Q: The target is a MafI family immunity protein from Alteromonadales, possibly a single domain of it, and the binder is an antibody Fv.

Target: MSTTEKWKLISEELLAAYKLLPSDIKESDFGYSKEDFLHYLSVNELRLAMEELDGVMENNISPGVLFWEHMINAANLMNRPEHATKYERFKIAT

Starting design: VH: QVQLVQSGAEVKKPGSSVKVSCKASGGSIILHYISWVRQAPGQGLEYLGYILPIYDATRYNQKFKGRVTITADKSTSTAYMELSSLRSEDTAVYYCARLGDSYLADDNRAYWGQGTMVTVSS VL: DVVMTQSPLSLPVTLGQPASISCRSSQSLVNDVGETLLYWFQQRPGQSPRRLIYKASNRDSGVPDRFSGSGSGTDFTLKISRVEAEDVGVYYCMQSYTSILTFGQGTKLEIK

Co-folded model of the target and the binder:
């Protein structure tokens, strides 16, 4: 898999997770936002996009198992096992 | 070919508001970040903010703190920028632009509108 | 905010000679996939800006090959190998790493 193909797959996983967000989201205490997620995704700041998206959910009920599966897939594609482990715990707590 | 066509020049009094339109022809703005940039006479470029119309996602430069509002009408492929509480320092040419980079779009070419002169006479 | 600093601010050049414009950013503009989120624009007198270079070194379609961009991290250069009369104008660097885009102050290129 080429480097270009890999980050496109990461972007697709993160966008799929984004599309599962509920319309009513309680604001993050630390300023995470859907708008910053979209920007980071658009400029291939993939780690920041992933971290922004999980931060958006910090004060919210889990969006569901599928959301965390997409986050886990993105983390694994990025070779970020600490993020993947964190998201597995969130998925299990769902 | 995409063109961004802006509304005409405006002369405004201090304390009033201006709303500038930016209509795309030859293409849609829906999947692209549409940015607004201004340039005071003899000065450089200053970023106001953007909209990504498909998600109605906006971000504003904090320098303008609550005075700028950016919107879009997806059905007409038109973006708008409104600047309120106008001051003489707001006299500038206002540009809309597609500055590139949207993962949603296949075409990341840049386009700038022709500019709209807004004059605030004190 | 990412601060973009250009030098020189005024650049008189003899026709046919090379020109070089520097841009520095207050932080790295390199993203997770190794792209450099740095752009160069040209604004001819009385006209809207036009993008010349995207992602530090890629020329836009229709931009003459006498224009080249280079650099990585925080230090960037726009070069014109042989200045022509139509190159008169102001050149801006811009970063897109953050949601609020920022421009350099501009470099006014003039024929002396």
């Amino acid at each position: 898999m080429s480097t270009t193909e890999k980050w496109k797959l990461i972007s697709e996983e993160l966008l799929a997770a984004y599309k599962l967000l509920p319309s009513d989201i309680k604001e993050s205490d630390f300023g995470y936002s859907k708008e910053d997620f979209l920007h980071y995704l658009s400029v291939n700041e993939l780690r920041l996009a992933m971290e922004e998206l999980d931060g958006v959910m910090e004060n919210n009920i889990s969006p569901g198992v599928l959301f965390w599966e997409h986050m886990i897939n993105a983390a694994n594609l990025m070779n970020r096992p600490e993020h993947a482990t964190k998201y597995e715990r969130f998925k299990i707590a769902t | 070919q995409v063109q961004l066509v802006q509304s005409g020049a405006e002369v405004k009094k201090p304390g009033s508001s201006v709303k500038v339109s930016c209509k795309a022809s030859g293409g849609s703005i829906i999947l692209h970040y549409i940015s607004w940039v201004r340039q005071a006479p003899g000065q450089g470029l200053e970023y106001l903010g953007y909209i990504l119309p498909i998600y109605d996602a906006t971000r504003y430069n904090q320098k303008f703190k609550g005075r700028v509002t950016i919107t879009a009408d997806k059905s007409t492929s038109t973006a708008y920028m409104e600047l309120s509480s106008l001051r003489s320092e707001d006299t500038a040419v206002y540009y809309c632009a597609r500055l590139g980079d949207s993962y949603l779009a296949d075409d990341n070419r840049a386009y700038w509108g022709q500019g709209t002169m807004v004059t605030v006479s004190s | 905010d990412v601060v973009m600093t250009q030098s020189p601010l005024s650049l008189p050049v003899t026709l046919g000679q090379p020109a070089s414009i520097s841009c520095r950013s207050s932080q790295s503009l390199v993203n997770d996939v190794g792209e450099t989120l740095l752009y160069w624009f040209q604004q001819r007198p009385g006209q809207s800006p036009r993008r010349l270079i995207y992602k530090a070194s890629n020329r836009d379609s229709g931009v003459p090959d006498r224009f080249s961009g280079s650099g990585s991290g925080t230090d960037f250069t726009l070069k014109i190998s042989r200045v022509e009369a139509e190159d008169v104008g102001v050149y801006y660097c811009m970063q897109s790493y953050t949601s609020i885009l920022t421009f350099g102050q501009g470099t006014k290129l003039e024929i002396k």

How does this design sit on the target?

A: It lies mainly along the target's stretch from E35 to L48, which spans helical residues and a short loop at N44 and E45. Every structure and binding effect described here is computed, not measured. Binder residues carry H: for the heavy chain or L: for the light, target residues have no prefix, and numbering is sequential along each chain.

H:Y33, H:Y55 and H:Y103 cover a helical surface that includes L15, Y18, L38, L41 and S42, while H:R59 forms a salt bridge with D36. CDR-L1 meets V43 through R47, and CDR-L3 gathers around H39.

Q: Trial 1 makes the substitution L:T98H in CDR-L3. What happens?

A: It brings a large predicted loss. The threonine's backbone hydrogen-bonds to H39, and with histidine the binder cannot be placed reliably. The bulkier ring may disturb the loop that presents this backbone.

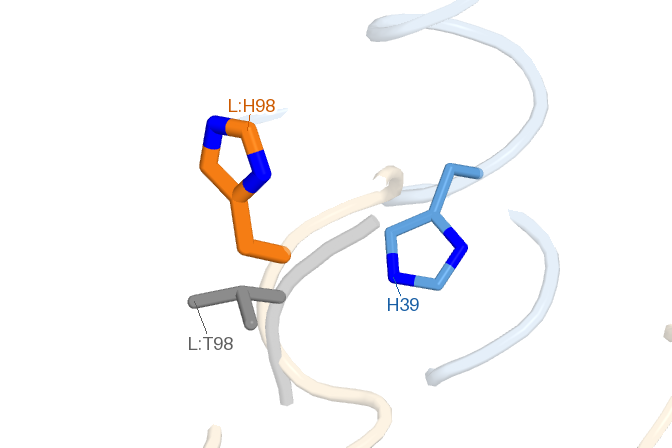
L:T98H near H39, with the old side chain gray, the new one orange and the target residue blue. The close-ups each come from a single predicted structure, whose polar contacts are dashed; the discussion ignores those that don't recur across predictions.

Q: What about H:Y33L, in CDR-H1?

A: This is also a large predicted loss. The tyrosine hydrogen-bonds to the backbone of L38 and H39, and both bonds to and rests against S42. Leucine has no hydroxyl for such bonds, a plausible cause, though the variant has no dependable pose to inspect.

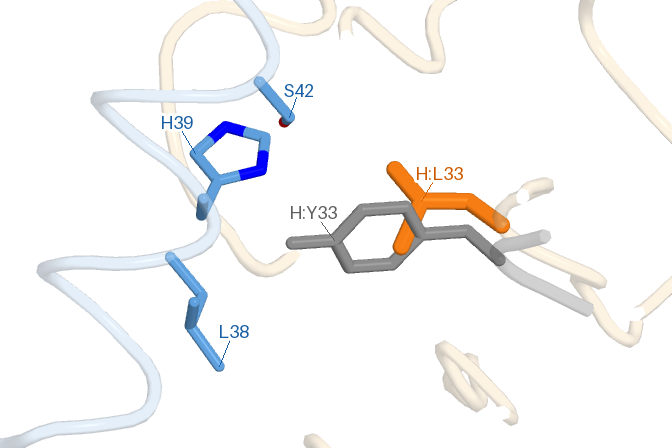
H:Y33L with target residues L38, H39 and S42.

Q: How does L:D32E in CDR-L1 fare?

A: The prediction is essentially unchanged, so the start remains the incumbent. Both acids hydrogen-bond to the backbone of L46 and R47 while sitting near the like-charged E45. The longer glutamate adds contact with L46 and a backbone bond to E45, without net benefit here.

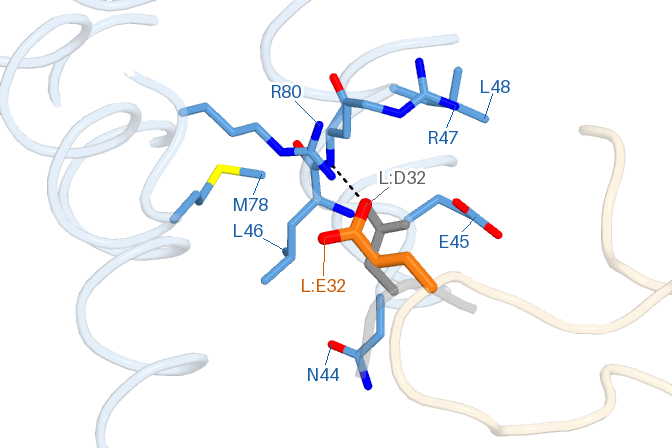
L:D32E beside the target stretch from N44 to L48.

Q: Trial 4 is H:Y103D, in CDR-H3. What is the result?

A: A large predicted loss. The tyrosine lies against L15, L41 and S42, whereas the aspartate variant finds no convincing placement. Putting a charge against two leucines is probably costly, since they cannot replace the water it sheds.

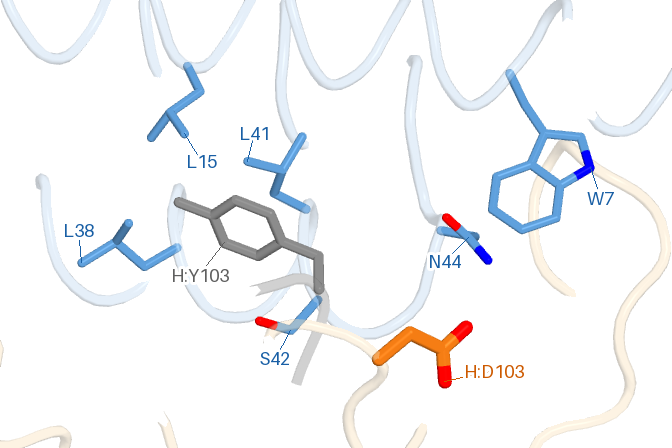
H:Y103D laid onto the earlier design's pose, near L15, L38, L41 and S42.

Q: And L:N31W, in CDR-L1?

A: Again the predicted loss is large. Asparagine hydrogen-bonds to the V43 backbone and fits against N44 and E45. Tryptophan is likely too big for that spot, although the variant's pose is too uncertain to confirm it.

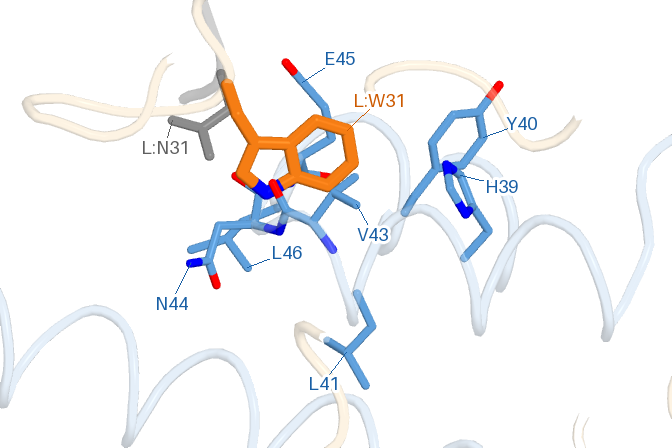
L:N31W laid onto the earlier design's pose, near V43, N44 and E45.

Q: What does H:Y55E do in CDR-H2?

A: It gives a large predicted gain and becomes the incumbent. Glutamate keeps the tyrosine's packing against Y18 and L38 and adds a hydrogen bond to Y18. The H:Y103 backbone also gains a bond to S42. Glutamate's methylenes seem to supply enough nonpolar contact while its carboxylate gives Y18 a polar partner.

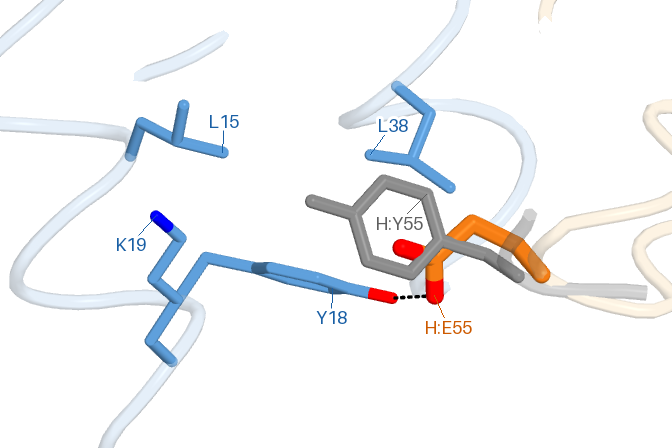
H:Y55E with target residues L15, Y18, K19 and L38.

Q: With that carried forward, trial 7 adds H:Y103P. How does it compare?

A: It is a predicted gain, and the incumbent now holds both substitutions. Proline still nestles against L38, L41 and S42, and neighbouring H:L104 takes over L15. The backbone bond to S42 goes, as do the contacts of H:Y33 with S42, and L:D32 trades a backbone bond with N44 for one with E45. Tyrosine and proline both offer a nonpolar surface that aspartate lacks, which may be what this patch needs. Proline may also stiffen the loop.

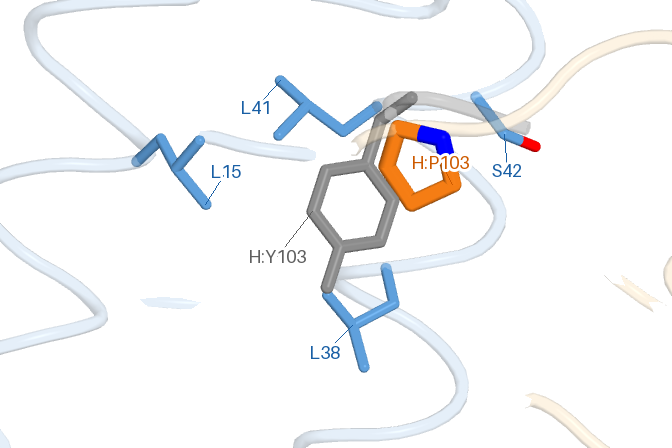
H:Y103P with target residues L15, L38, L41 and S42.

Q: What comes of H:Y50E, in CDR-H2?

A: A predicted loss, so the incumbent stands. The tyrosine only grazes E35, and glutamate makes no lasting target contact. H:Y33 also loses its bond to the L38 backbone. The ring may support its neighbours, or another acid may be unwelcome near E35.

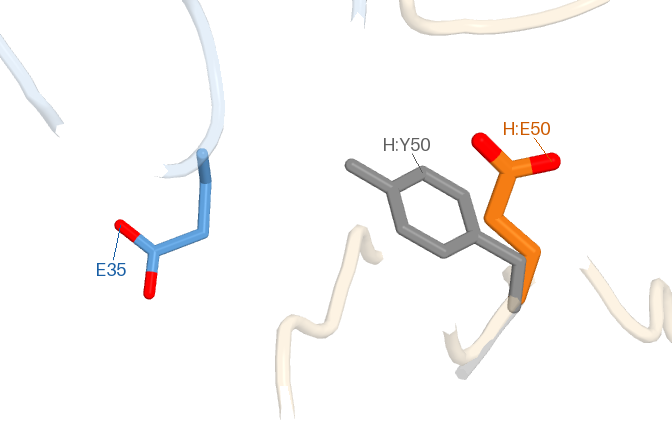
H:Y50E with target residue E35.

Q: Trial 9 tries L:L37M in CDR-L1. Does it matter?

A: Yes, it produces a predicted loss. Either side chain rests on V43, and L:Y97 even regains a hydrogen bond to E45, so the contacts do not explain the result.

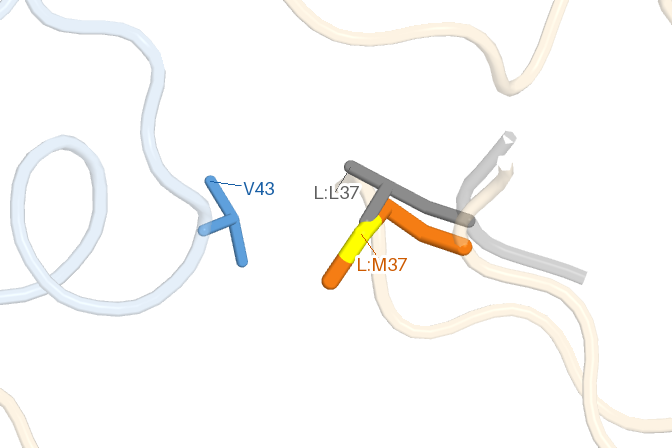
L:L37M with target residue V43.

Q: And L:V33L, in the same loop?

A: Predicted binding stays about level, and valine is retained. Leucine keeps W7 and N44 but loses L46. Nearby, L:N31 and L:D32 give up some contact, while H:A57 picks up E35. These shifts may roughly cancel.

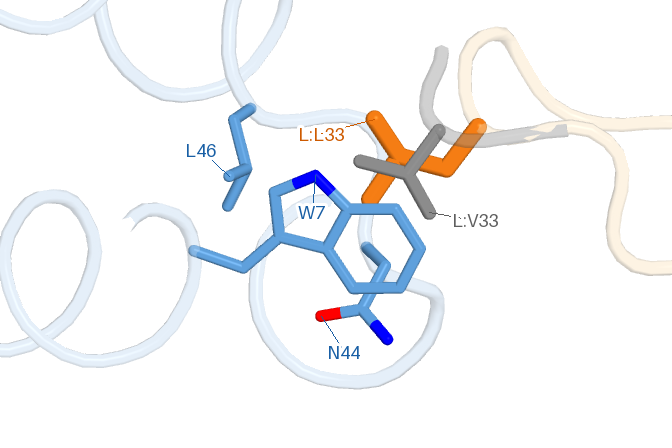
L:V33L with target residues W7, N44 and L46.

Q: How does L:N31S turn out?

A: It causes a large predicted loss. Serine still touches N44 but loses the V43 backbone bond and the contact with E45, and new contacts from H:A57 and L:Y97 do not compensate. Taken with tryptophan, this suggests the site needs a polar group with asparagine's particular reach.

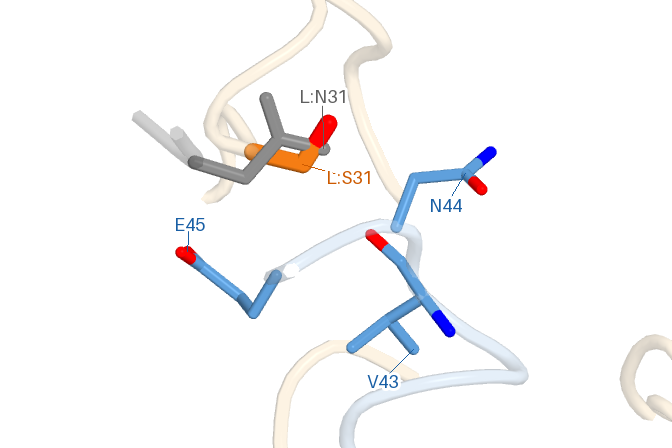
L:N31S with target residues V43, N44 and E45.

Q: Trial 12 is L:Y97A, in CDR-L3. What is its effect?

A: There is little predicted change, and the incumbent keeps its tyrosine. Alanine gives up the packing against E45 and the backbone bond to H39, which it now only brushes. The L:T98 backbone bonds to H39 instead, which may be why the ring is dispensable.

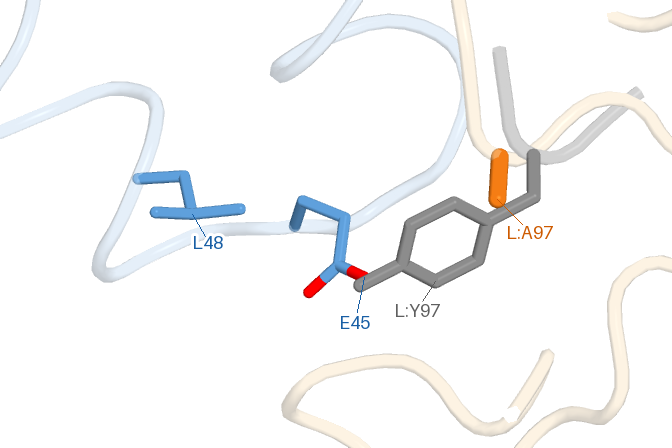
L:Y97A with target residues E45 and L48.

Q: What about H:D106W, in CDR-H3?

A: The outcome is a large predicted loss. Aspartate makes only glancing contact with K8, and the tryptophan variant has no trustworthy pose. So faint a contact explains little. Lost charge attraction or a distorted loop are both possible.

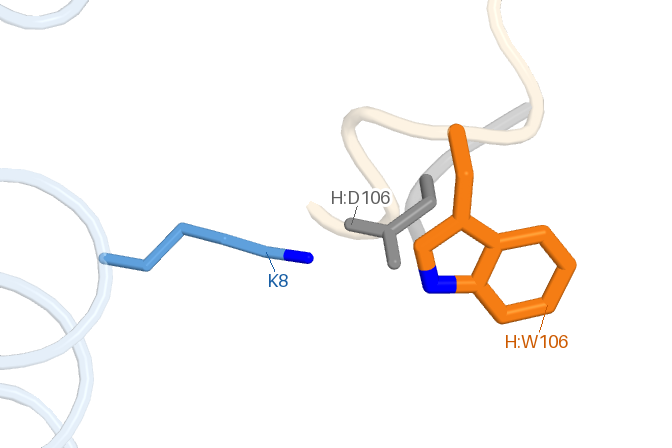
H:D106W laid onto the earlier design's pose, near K8.

Q: Trial 14 makes H:E55F. How does that go?

A: A large predicted loss follows. Phenylalanine lies against Y18 and L38 but lacks the hydrogen bond to Y18, and H:P103 loses touch with L38. Added CDR-L3 bonds to H39 and D36 do not make up for it. Glutamate outranks both aromatics here, which points to its carboxylate as the useful feature.

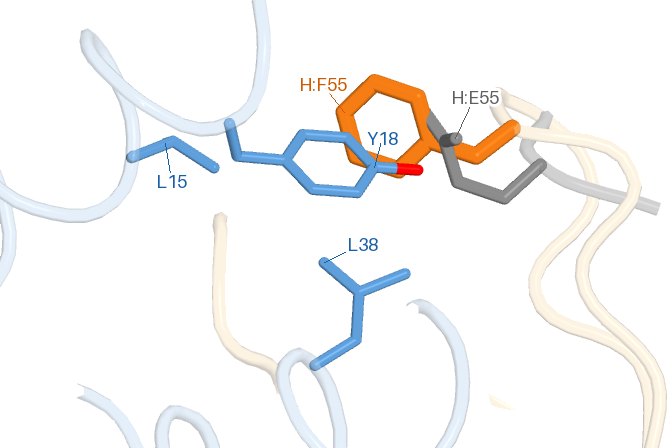
H:E55F with target residues L15, Y18 and L38.

Q: What does L:D32E do on the present incumbent?

A: This time it yields a predicted gain and is kept. Aspartate here contacts E45 and bonds to the R47 backbone. Glutamate preserves those, adds a bond to the L46 backbone and lies against L46 and R47, apparently outweighing its closeness to the charge of E45. Elsewhere, H:A57 gains contact with E35 and L:N31 loses it with N44. The same substitution is neutral in trial 3, so its value seems to depend on the heavy-chain changes, though no variant shows which one matters.

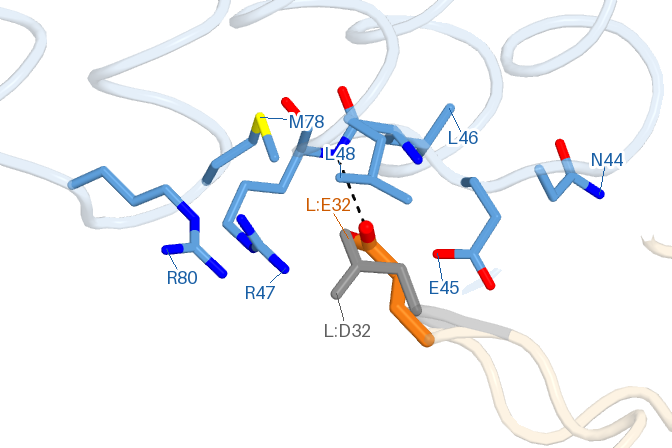
L:D32E with target residues including E45, L46 and R47.

Q: Which design is best overall?

A: The one combining H:Y55E, H:Y103P and L:D32E, a large predicted gain over the start with a confidently modelled interface.

Final design: VH: QVQLVQSGAEVKKPGSSVKVSCKASGGSIILHYISWVRQAPGQGLEYLGYILPIEDATRYNQKFKGRVTITADKSTSTAYMELSSLRSEDTAVYYCARLGDSPLADDNRAYWGQGTMVTVSS VL: DVVMTQSPLSLPVTLGQPASISCRSSQSLVNEVGETLLYWFQQRPGQSPRRLIYKASNRDSGVPDRFSGSGSGTDFTLKISRVEAEDVGVYYCMQSYTSILTFGQGTKLEIK

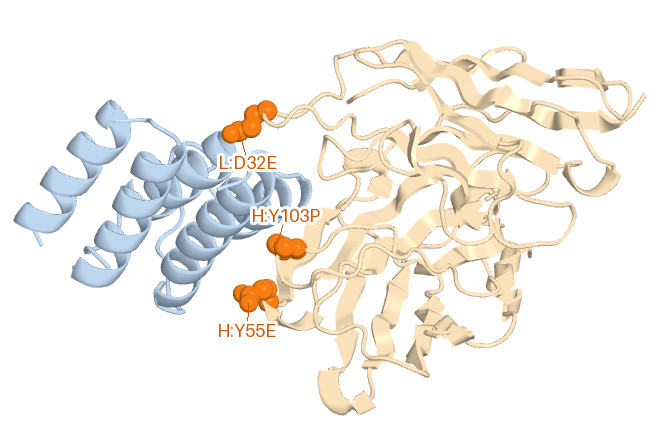
The whole final complex, with the target pale blue, the binder pale orange and the side chains that differ from the start as orange spheres.

Q: What does this target want from a binder?

A: On the helical surface, the predictions favor H:E55 to hydrogen-bond with Y18, and compact, nonpolar H:P103 against L38 and L41, with H:L104 covering L15. They also favor H:Y33, which bonds to the backbone of L38 and H39. Around the target's loop, they favor polar side chains long enough to reach its backbone: L:N31 for V43 and, alongside the heavy-chain substitutions, L:E32 for L46 and R47. Against V43, L:L37 is preferred to methionine.

L:V33 tolerates leucine and L:Y97 tolerates alanine. The predictions argue against aspartate at H:103, glutamate at H:50, aromatics at H:55, leucine at H:33, a short serine at L:31, and bulky rings at L:31, L:98 or H:106.